# Fitting an antibody to the side of a helix bundle

A helical surface that mixes charged, polar and hydrophobic side chains poses a chemical problem: a binder must cover the greasy patches while compensating the polar groups it separates from water. Here that surface belongs to a four helix bundle protein from Bacteroidota, possibly one domain of it, and the binder is an antibody Fv. All structures and outcomes are computed, and none has been confirmed by experiment.

Target sequence: MKLEELNIYKSADEISDTIWSIVETWDYYKKDTLGKQLVRAADSISANIAEGYGRFFFKENRNFCSYSRGSLLETKNWLGKAFRRKMISNETYNSLIADLDSLHKSLNGYIKYIKQQASDKKPSKPIS

Starting design: VH: EVTLKESGPALVKPTQTLTLTCTFSGFGKYTYQRQRGWIRQPPGKALEWLANIYRNDDKDYNPSLKNRLTISKDTSKNQVVLTMTNMDPVDTATYYCARVRADDVIVWGQGTMVTVSS VL: DIQMTQSPSSLSASVGDRVTITCLASEDIFNQLAWYQQKPGKAPKLLIYAADNLESGVPSRFSGSGSGTDYTLTISSLQPEDFATYYCQQGVLVYYTFGGGTKVEIK

Backbone model:
């Protein structure tokens, strides 16, 4: 299974691209403050999945997927601020939160699987 | 309210190329360009995924059909287009466009029946 | 390629019965499993995502369970409107695959 075939990775990447396109429309002040933090958090969701996927042991993969989950929650935090500061519409906010909540559940399922494999002390990939 | 509507021919002759268009409505500006796809269902048979297109224009195709499928989008028209070459009677099916969330399909179009016969 | 095997292919039950449908994946799918309901002449409708999460607007009599390769859809008290065909689908890979379907008929 290649990383680009993994749906939680592709979904995280799709969401971060959507957030990029939103932030790209903001004025300089909004980009340089909230925008920087939001884009960084959003991009980290997929980046942490990718890094965990490249790790040899399930325990390391689990750790990075946990960091991905943390970045997901941080993304929701920044989106909440953007919404309350009227920087995004109600429709855009609700759509993104719904997608992030769905991704969160999928990521939890993946982490649960990895956690079970790590307790068995098995490599995440063949030793080579 | 989100709606997806398929359009295209109801009848196609063997060897011809099928072109289907999916028009999206009810989406907000940033959500309608999200991951979208096509799924078909032959009469009385199971669902078969065909292709997805992503916001960044990446594409994934069903490996058994990849040489016959092309998916594209027209952002200005809120449309996604599927082209399937060299149609055969076994390709007779209802074709659905879909809004795809990574793990699942959250919105289905009404479907369009395509019959392939002489 | 991940194959999805549904059982039974069909069943008949009475209103009020508890109905269980099974889906078996050819490899671990990490709870990335969806259930769909399809009524005759209609498009499928998402019921359950990520194995056990109820989609908004779906009645609470529907529930999902399972892990690894074995997954189950349960209808706790069958209603007349639940007459339909049900499909499972793996979503761990971009190459979605569906089960063969289970037709539920009401006696």
């Amino acid at each position: 299974m290649k990383l680009e075939e993994l749906n939680i990775y592709k979904s995280a990447d799709e969401i971060s691209d959507t957030i990029w396109s939103i932030v790209e429309t903001w004025d300089y002040y909004k980009k340089d403050t909230l925008g920087k933090q939001l884009v960084r958090a959003a991009d980290s969701i997929s980046a942490n999945i990718a890094e965990g996927y490249g790790r040899f042991f399930f325990k390391e993969n689990r750790n990075f997927c946990s960091y991905s989950r943390g970045s997901l929650l941080e993304t929701k935090n920044w989106l909440g601020k953007a919404f309350r500061r009227k920087m995004i519409s109600n429709e855009t906010y609700n759509s993104l939160i719904a997608d992030l909540d769905s991704l969160h559940k999928s990521l939890n399922g993946y982490i649960k699987y990895i956690k079970q494999q790590a307790s068995d002390k098995k490599p995440s990939k063949p030793i080579s | 309210e989100v709606t997806l509507k398929e359009s295209g021919p109801a009848l196609v002759k063997p060897t011809q190329t099928l072109t289907l268009t999916c028009t999206f409505s009810g989406f907000g500006k940033y959500t309608y360009q999200r991951q979208r796809g096509w799924i078909r269902q032959p009469p009385g048979k199971a669902l078969e995924w065909l292709a997805n297109i992503y916001r960044n224009d990446d594409k994934d195709y069903n490996p058994s059909l990849k040489n016959r499928l092309t998916i594209s989008k027209d952002t200005s028209k809120n449309q996604v287009v599927l082209t399937m070459t060299n149609m055969d009677p076994v390709d007779t099916a209802t074709y659905y466009c879909a809004r795809v969330r990574a793990d699942d399909v959250i919105v289905w179009g009404q479907g369009t029946m395509v019959t392939v016969s002489s | 390629d991940i194959q999805m095997t549904q059982s039974p292919s069909s069943l008949s039950a009475s209103v009020g019965d508890r109905v269980t449908i099974t889906c078996l994946a050819s490899e671990d799918i990490f709870n990335q499993l969806a259930w769909y309901q399809q009524k005759p002449g209609k498009a499928p409708k998402l019921l359950i995502y990520a194995a056990d999460n109820l989609e908004s607007g779906v009645p609470s009599r529907f529930s999902g369970s399972g892990s690894g390769t074995d997954y189950t859809l349960t209808i706790s008290s069958l209603q007349p409107e639940d007459f339909a065909t049900y499909y499972c689908q793996q979503g761990v890979l971009v190459y979605y695959t569906f089960g063969g379907g289970t037709k539920v008929e009401i006696k």

Numbering runs sequentially along each chain. Binder residues are marked heavy or light, and all others belong to the target. Each candidate is built on, and compared with, the best design so far.

## 1. Heavy Gln35 to Arg

The backbone of heavy Gln35 hydrogen-bonds to Glu14. What does Arg do here?

Predicted binding is essentially unchanged, so Gln stays. Arg forms a salt bridge with Glu14 and a hydrogen bond to Asn7, but losses elsewhere, including the bridge from heavy Arg99 to Asp99, may cancel these gains.

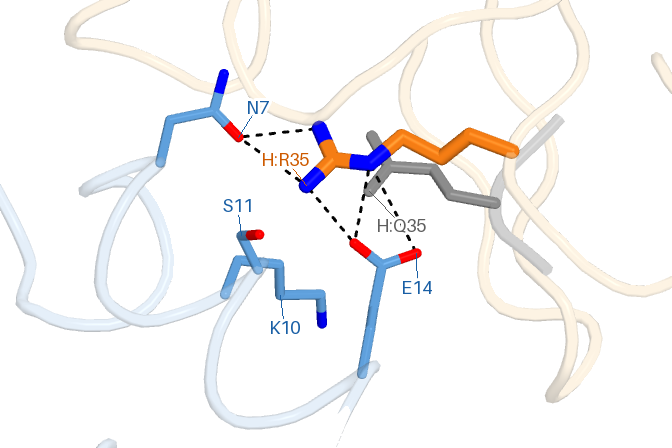
Heavy Gln35 (gray) to Arg (orange), with target residues including Asn7 and Glu14 in blue. Dashes in these pictures mark polar contacts in a single prediction; only those that persist from model to model count as bonds in the text.

## 2. Heavy Arg55 to His

Heavy Arg55 lies against Asp17 and Thr18 and hydrogen-bonds to Ser21, while its backbone bonds to Glu14. How does His compare?

Predicted affinity falls. His touches Glu14 and hydrogen-bonds to Asp17 but leaves Thr18 and Ser21, suggesting that the ring fits this stretch of helix less well.

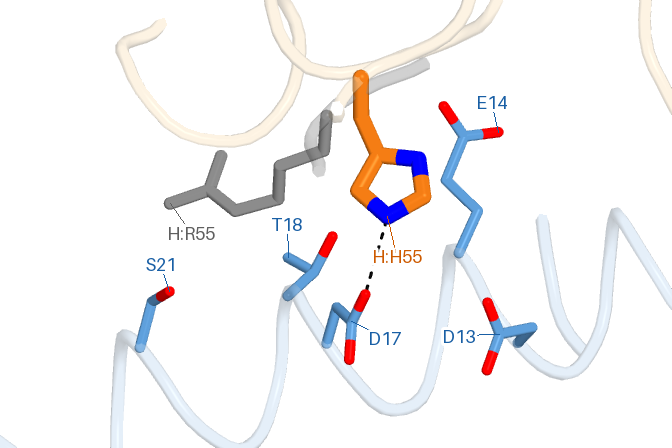
Heavy Arg55 to His, near Glu14, Asp17, Thr18 and Ser21.

## 3. Heavy Arg55 to Asn, heavy Ala102 to Ser

Heavy Arg55 spans Glu14 to Ser21, and heavy Ala102 rests against Asn7 and Ser11. What if both become small polar residues?

This candidate is a poorer predicted binder. The two positions keep only their backbone hydrogen bonds, to Glu14 and Asn7 respectively. Lost packing is a plausible cause, though neither replacement can be singled out.

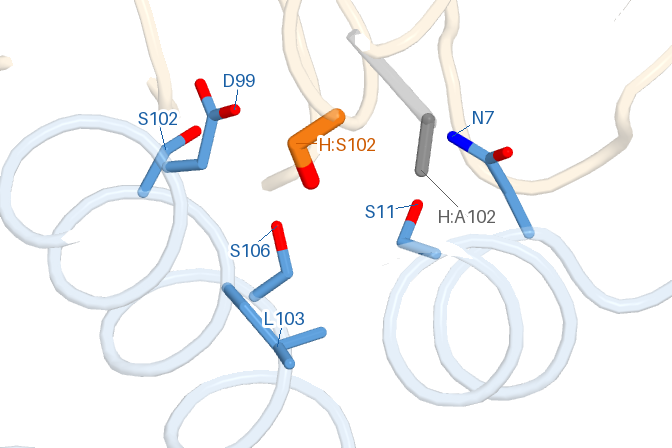
Heavy Ala102 to Ser, near Asn7 and Ser11.

## 4. Light Val92 to Gln, light Val94 to Asp

Light Val92 and light Val94 pair backbone to backbone with Asn7 and Glu5 respectively. How do polar side chains fare here?

Predicted binding is sharply reduced, and the binder cannot be placed reliably. Asp might be repelled by Glu5, but there are no dependable contacts to test that idea.

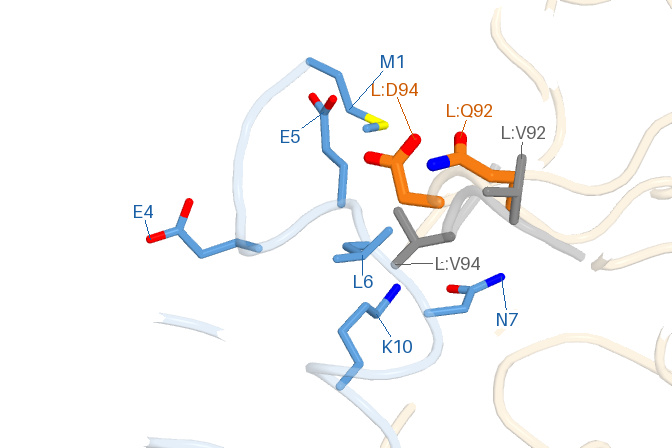
Light Val92 to Gln and light Val94 to Asp, with Glu5, Asn7 and Lys10.

## 5. Light Phe30 to Val

Light Phe30 leans on Tyr110 and Tyr113. What does a smaller hydrophobic residue do?

Predicted affinity decreases. Val still meets both tyrosines, so the contacts alone do not explain the loss. Its short side chain may cover them less fully.

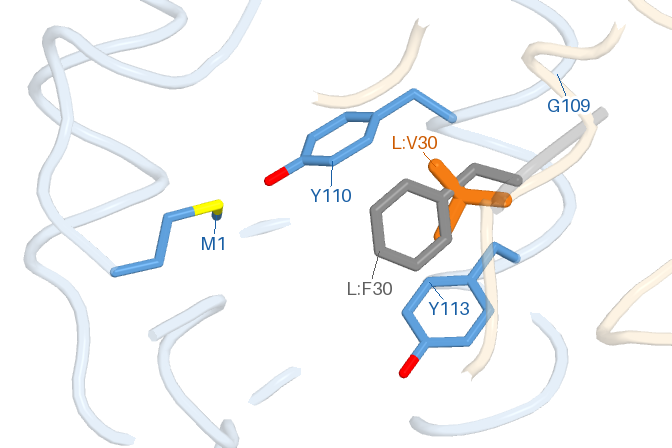
Light Phe30 to Val, beside Tyr110 and Tyr113.

## 6. Heavy Gln33 to Arg

Heavy Gln33 only grazes Glu14. What comes of a positive charge here?

The replacement is computed to be strongly unfavorable. Arg finds no lasting partner, heavy Tyr30 loses Ile22, and heavy Gln35 loses its backbone bond to Glu14. Other contacts form, so the cost may come from a rearranged loop.

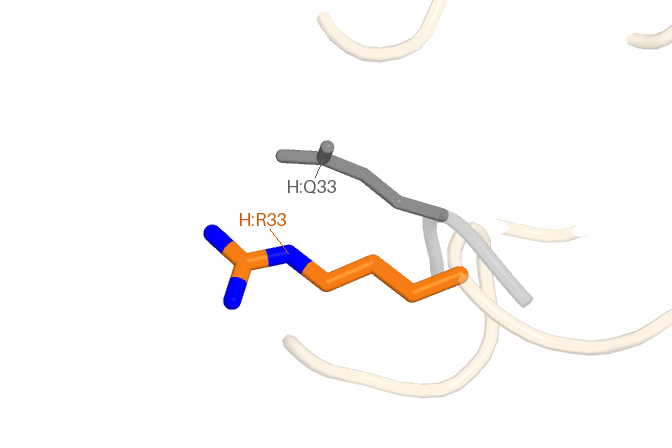
Heavy Gln33 to Arg, with no target residue near enough to draw.

## 7. Heavy Ala102 to Leu, light Val92 to Ile

Both backbones hydrogen-bond to Asn7, and heavy Ala102 also touches Ser11. What does extra hydrophobic bulk do?

Predicted affinity holds about level, and the starting design remains the best so far. Leu reaches Leu103 and Ser106, and Ile reaches Leu6 and Tyr110. Hydrogen bonds to Glu14 and Ser21 disappear elsewhere, perhaps offsetting the added packing.

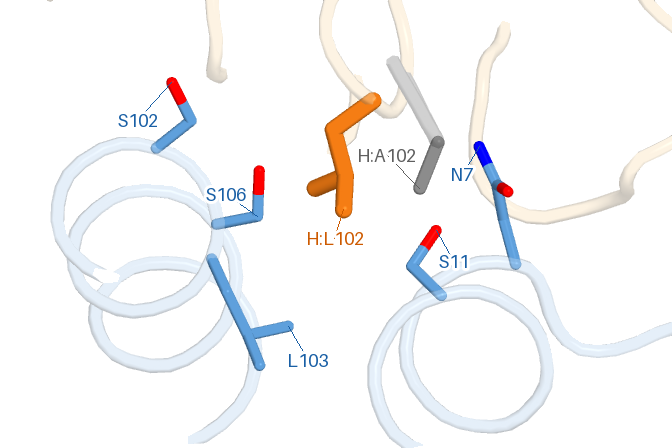
Heavy Ala102 to Leu, among Asn7, Ser11, Leu103 and Ser106.

## 8. Light Phe30 to Met

Light Phe30 presents a rigid ring to Tyr110 and Tyr113. How does a flexible chain compare?

Predicted affinity rises, and Met is carried forward. It keeps both tyrosines, while neighboring light Asn31 gains packing and a hydrogen bond at Gly109. Longer than Val and more pliable than Phe, Met may cover the rings while letting the loop settle.

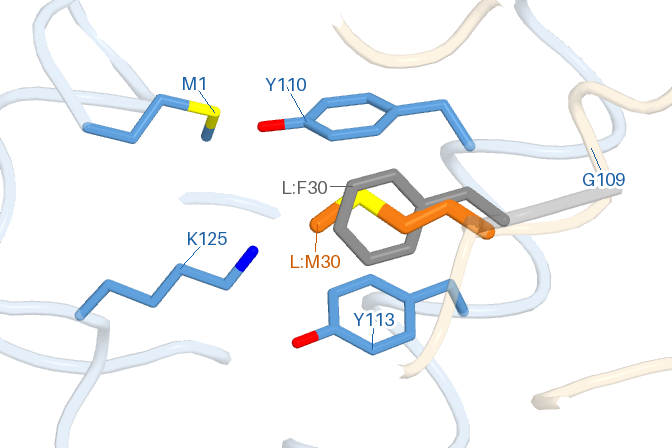
Light Phe30 to Met, near Gly109, Tyr110 and Tyr113.

## 9. Heavy Tyr54 to His

Heavy Tyr54 lies across Lys10 and Glu14. What happens with a smaller ring?

The result is a much poorer predicted binder. His retains only Lys10, and contacts with Thr18, Glu91 and Asp99 are lost elsewhere. The larger ring probably braces the interface by spanning adjacent helical turns.

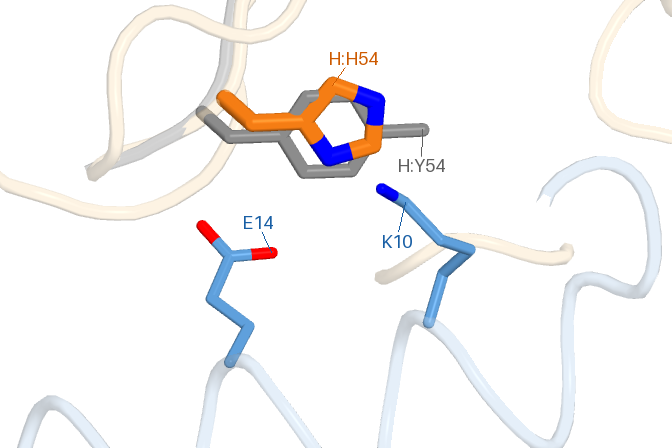
Heavy Tyr54 to His, beside Lys10 and Glu14.

## 10. Heavy Tyr30 to Gln, light Val94 to Ile

Heavy Tyr30 now covers Thr18, Ser21 and Ile22, and light Val94 touches Glu5, Asn7 and Lys10. What follows from replacing both?

Predicted affinity falls steeply. Ile preserves the valine's contacts, whereas Gln has no stable hold on the target. That points toward the missing ring, although the paired change cannot prove it.

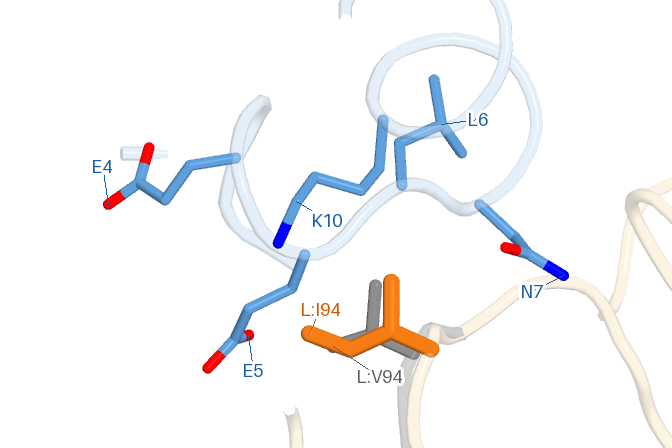
Light Val94 to Ile, near Glu5, Asn7 and Lys10.

## 11. Light Gly91 to Tyr, light Val92 to Trp

Both residues meet Asn7 through their backbones. What do large aromatic side chains do here?

Predicted binding is reduced. The backbone bonds survive and Trp reaches Leu6, Ile8 and Tyr110, but heavy Arg99 loses Asp99 and heavy Arg101 loses Ser102. The combined bulk may displace the neighboring heavy loop.

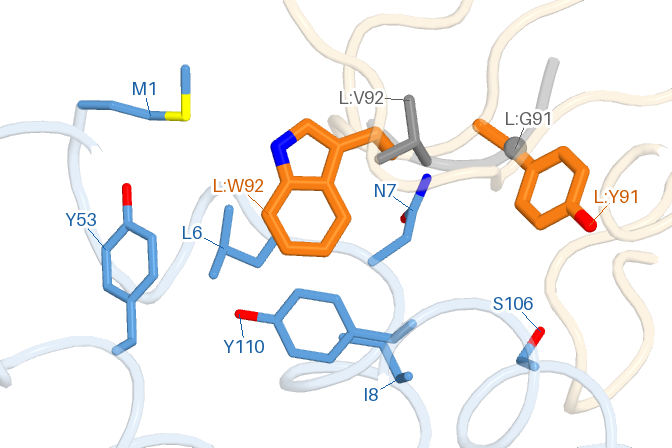
Light Gly91 to Tyr and light Val92 to Trp, near Leu6, Asn7, Ile8 and Tyr110.

## 12. Heavy Arg55 to Leu, light Asn31 to Asp

The side chain of heavy Arg55 meets Asp17, Thr18 and Ser21, while light Asn31 hydrogen-bonds to the Gly109 backbone. What if one loses a charge and the other gains one?

Predicted affinity increases, and both replacements are kept. Asp forms a salt bridge with Lys112. Leu gives up Ser21 but, unlike His or Asn, stays against both Asp17 and Thr18. The new charge pair and retained packing may both contribute, but their shares are unknown.

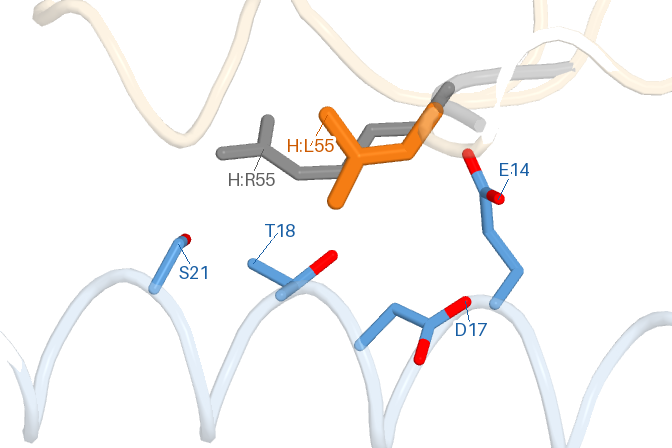
Heavy Arg55 to Leu, near Glu14, Asp17, Thr18 and Ser21.

## 13. Heavy Asp103 to Asn, light Asn53 to Trp

Heavy Asp103 hydrogen-bonds to Ser106, and light Asn53 touches Lys105. What comes of neutralizing the first and enlarging the second?

Predicted binding barely moves, and neither replacement is kept. Both contacts persist, consistent with a serine hydroxyl partnering an amide as well as a carboxylate.

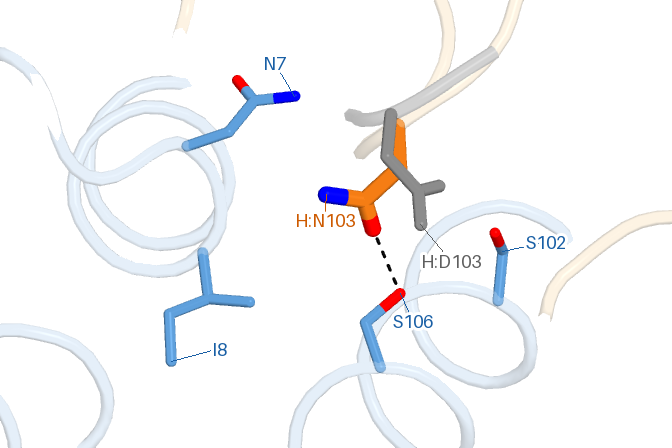
Heavy Asp103 to Asn, near Asn7, Ser102 and Ser106.

## 14. Heavy Ala102 to Ile

Heavy Ala102 now offers just its backbone bond to Asn7. How does a branched side chain fare?

The replacement is computed to be roughly neutral, so Ala stays. Ile adds a backbone bond to Ser11 and nestles against Ser11, Ser102 and Leu103. There seems to be room here, but little reward for filling it.

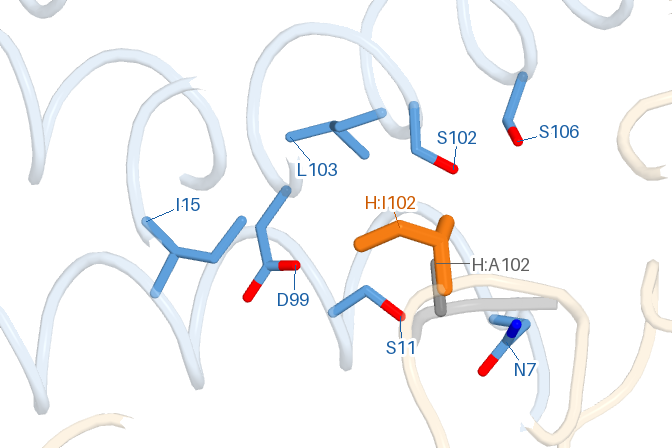
Heavy Ala102 to Ile, among Asn7, Ser11, Ser102 and Leu103.

## 15. Heavy Tyr30 to His

Heavy Tyr30 sits against Ser21 and Ile22. How does a different ring compare?

Predicted affinity is about the same, and Tyr remains. His keeps the Ile22 contact that Gln lacks, suggesting that a ring against this hydrophobic residue is enough.

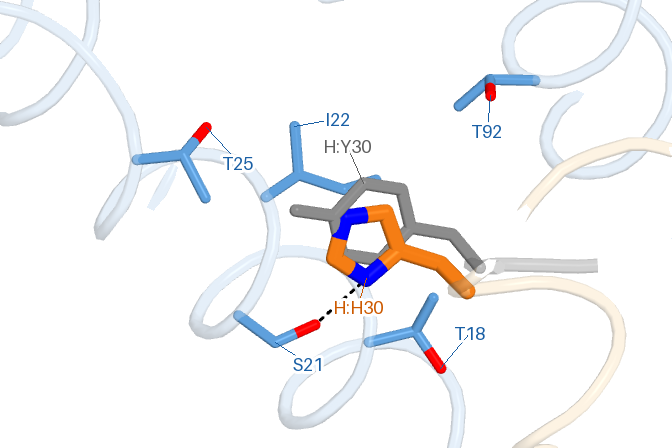
Heavy Tyr30 to His, near Thr18, Ser21 and Ile22.

## What this target wants

Candidate 12 is the best overall and a far better predicted binder than the start. It carries light Phe30 to Met, light Asn31 to Asp and heavy Arg55 to Leu.

Final design: VH: EVTLKESGPALVKPTQTLTLTCTFSGFGKYTYQRQRGWIRQPPGKALEWLANIYLNDDKDYNPSLKNRLTISKDTSKNQVVLTMTNMDPVDTATYYCARVRADDVIVWGQGTMVTVSS VL: DIQMTQSPSSLSASVGDRVTITCLASEDIMDQLAWYQQKPGKAPKLLIYAADNLESGVPSRFSGSGSGTDYTLTISSLQPEDFATYYCQQGVLVYYTFGGGTKVEIK

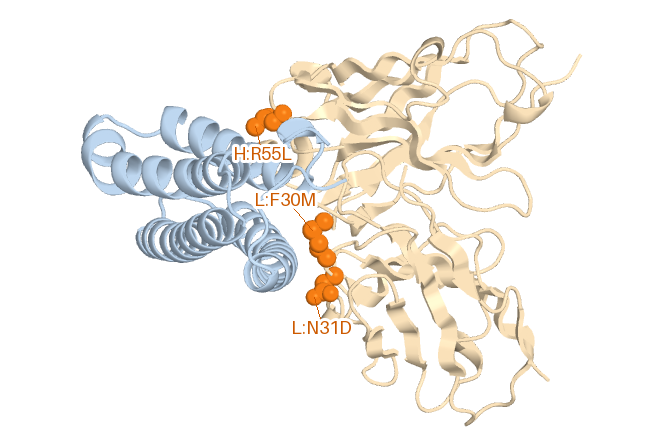
The final complex, with the target pale blue, the binder pale orange and the changed side chains as orange spheres.

In the light chain, the predictions favor flexible, hydrophobic light Met30 over Tyr110 and Tyr113. They also favor acidic light Asp31 beside Lys112, tested only together with heavy Leu55 against Asp17 and Thr18. Light positions 91, 92 and 94 hold Asn7 and Glu5 through the backbone, with Gly at the first and modest aliphatic residues at the others.

In the heavy chain, the predictions favor Tyr at position 54 across Lys10 and Glu14, and a ring at position 30 against Ile22. The modelled interface also retains salt bridges from heavy Arg34 and heavy Arg99 to Asp99, and from heavy Asp58 to Lys10. Heavy position 102 tolerates larger aliphatic residues without benefit.

The predictions disfavor Arg at heavy 33, His at heavy 54 or 55, and Val at light 30. Among paired replacements, they disfavor small polar residues at heavy 55 and 102, polar residues at light 92 and 94, bulky rings at light 91 and 92, and heavy Gln30 with light Ile94. Added contacts alone do not ensure higher predicted affinity, so judge each replacement across the whole interface.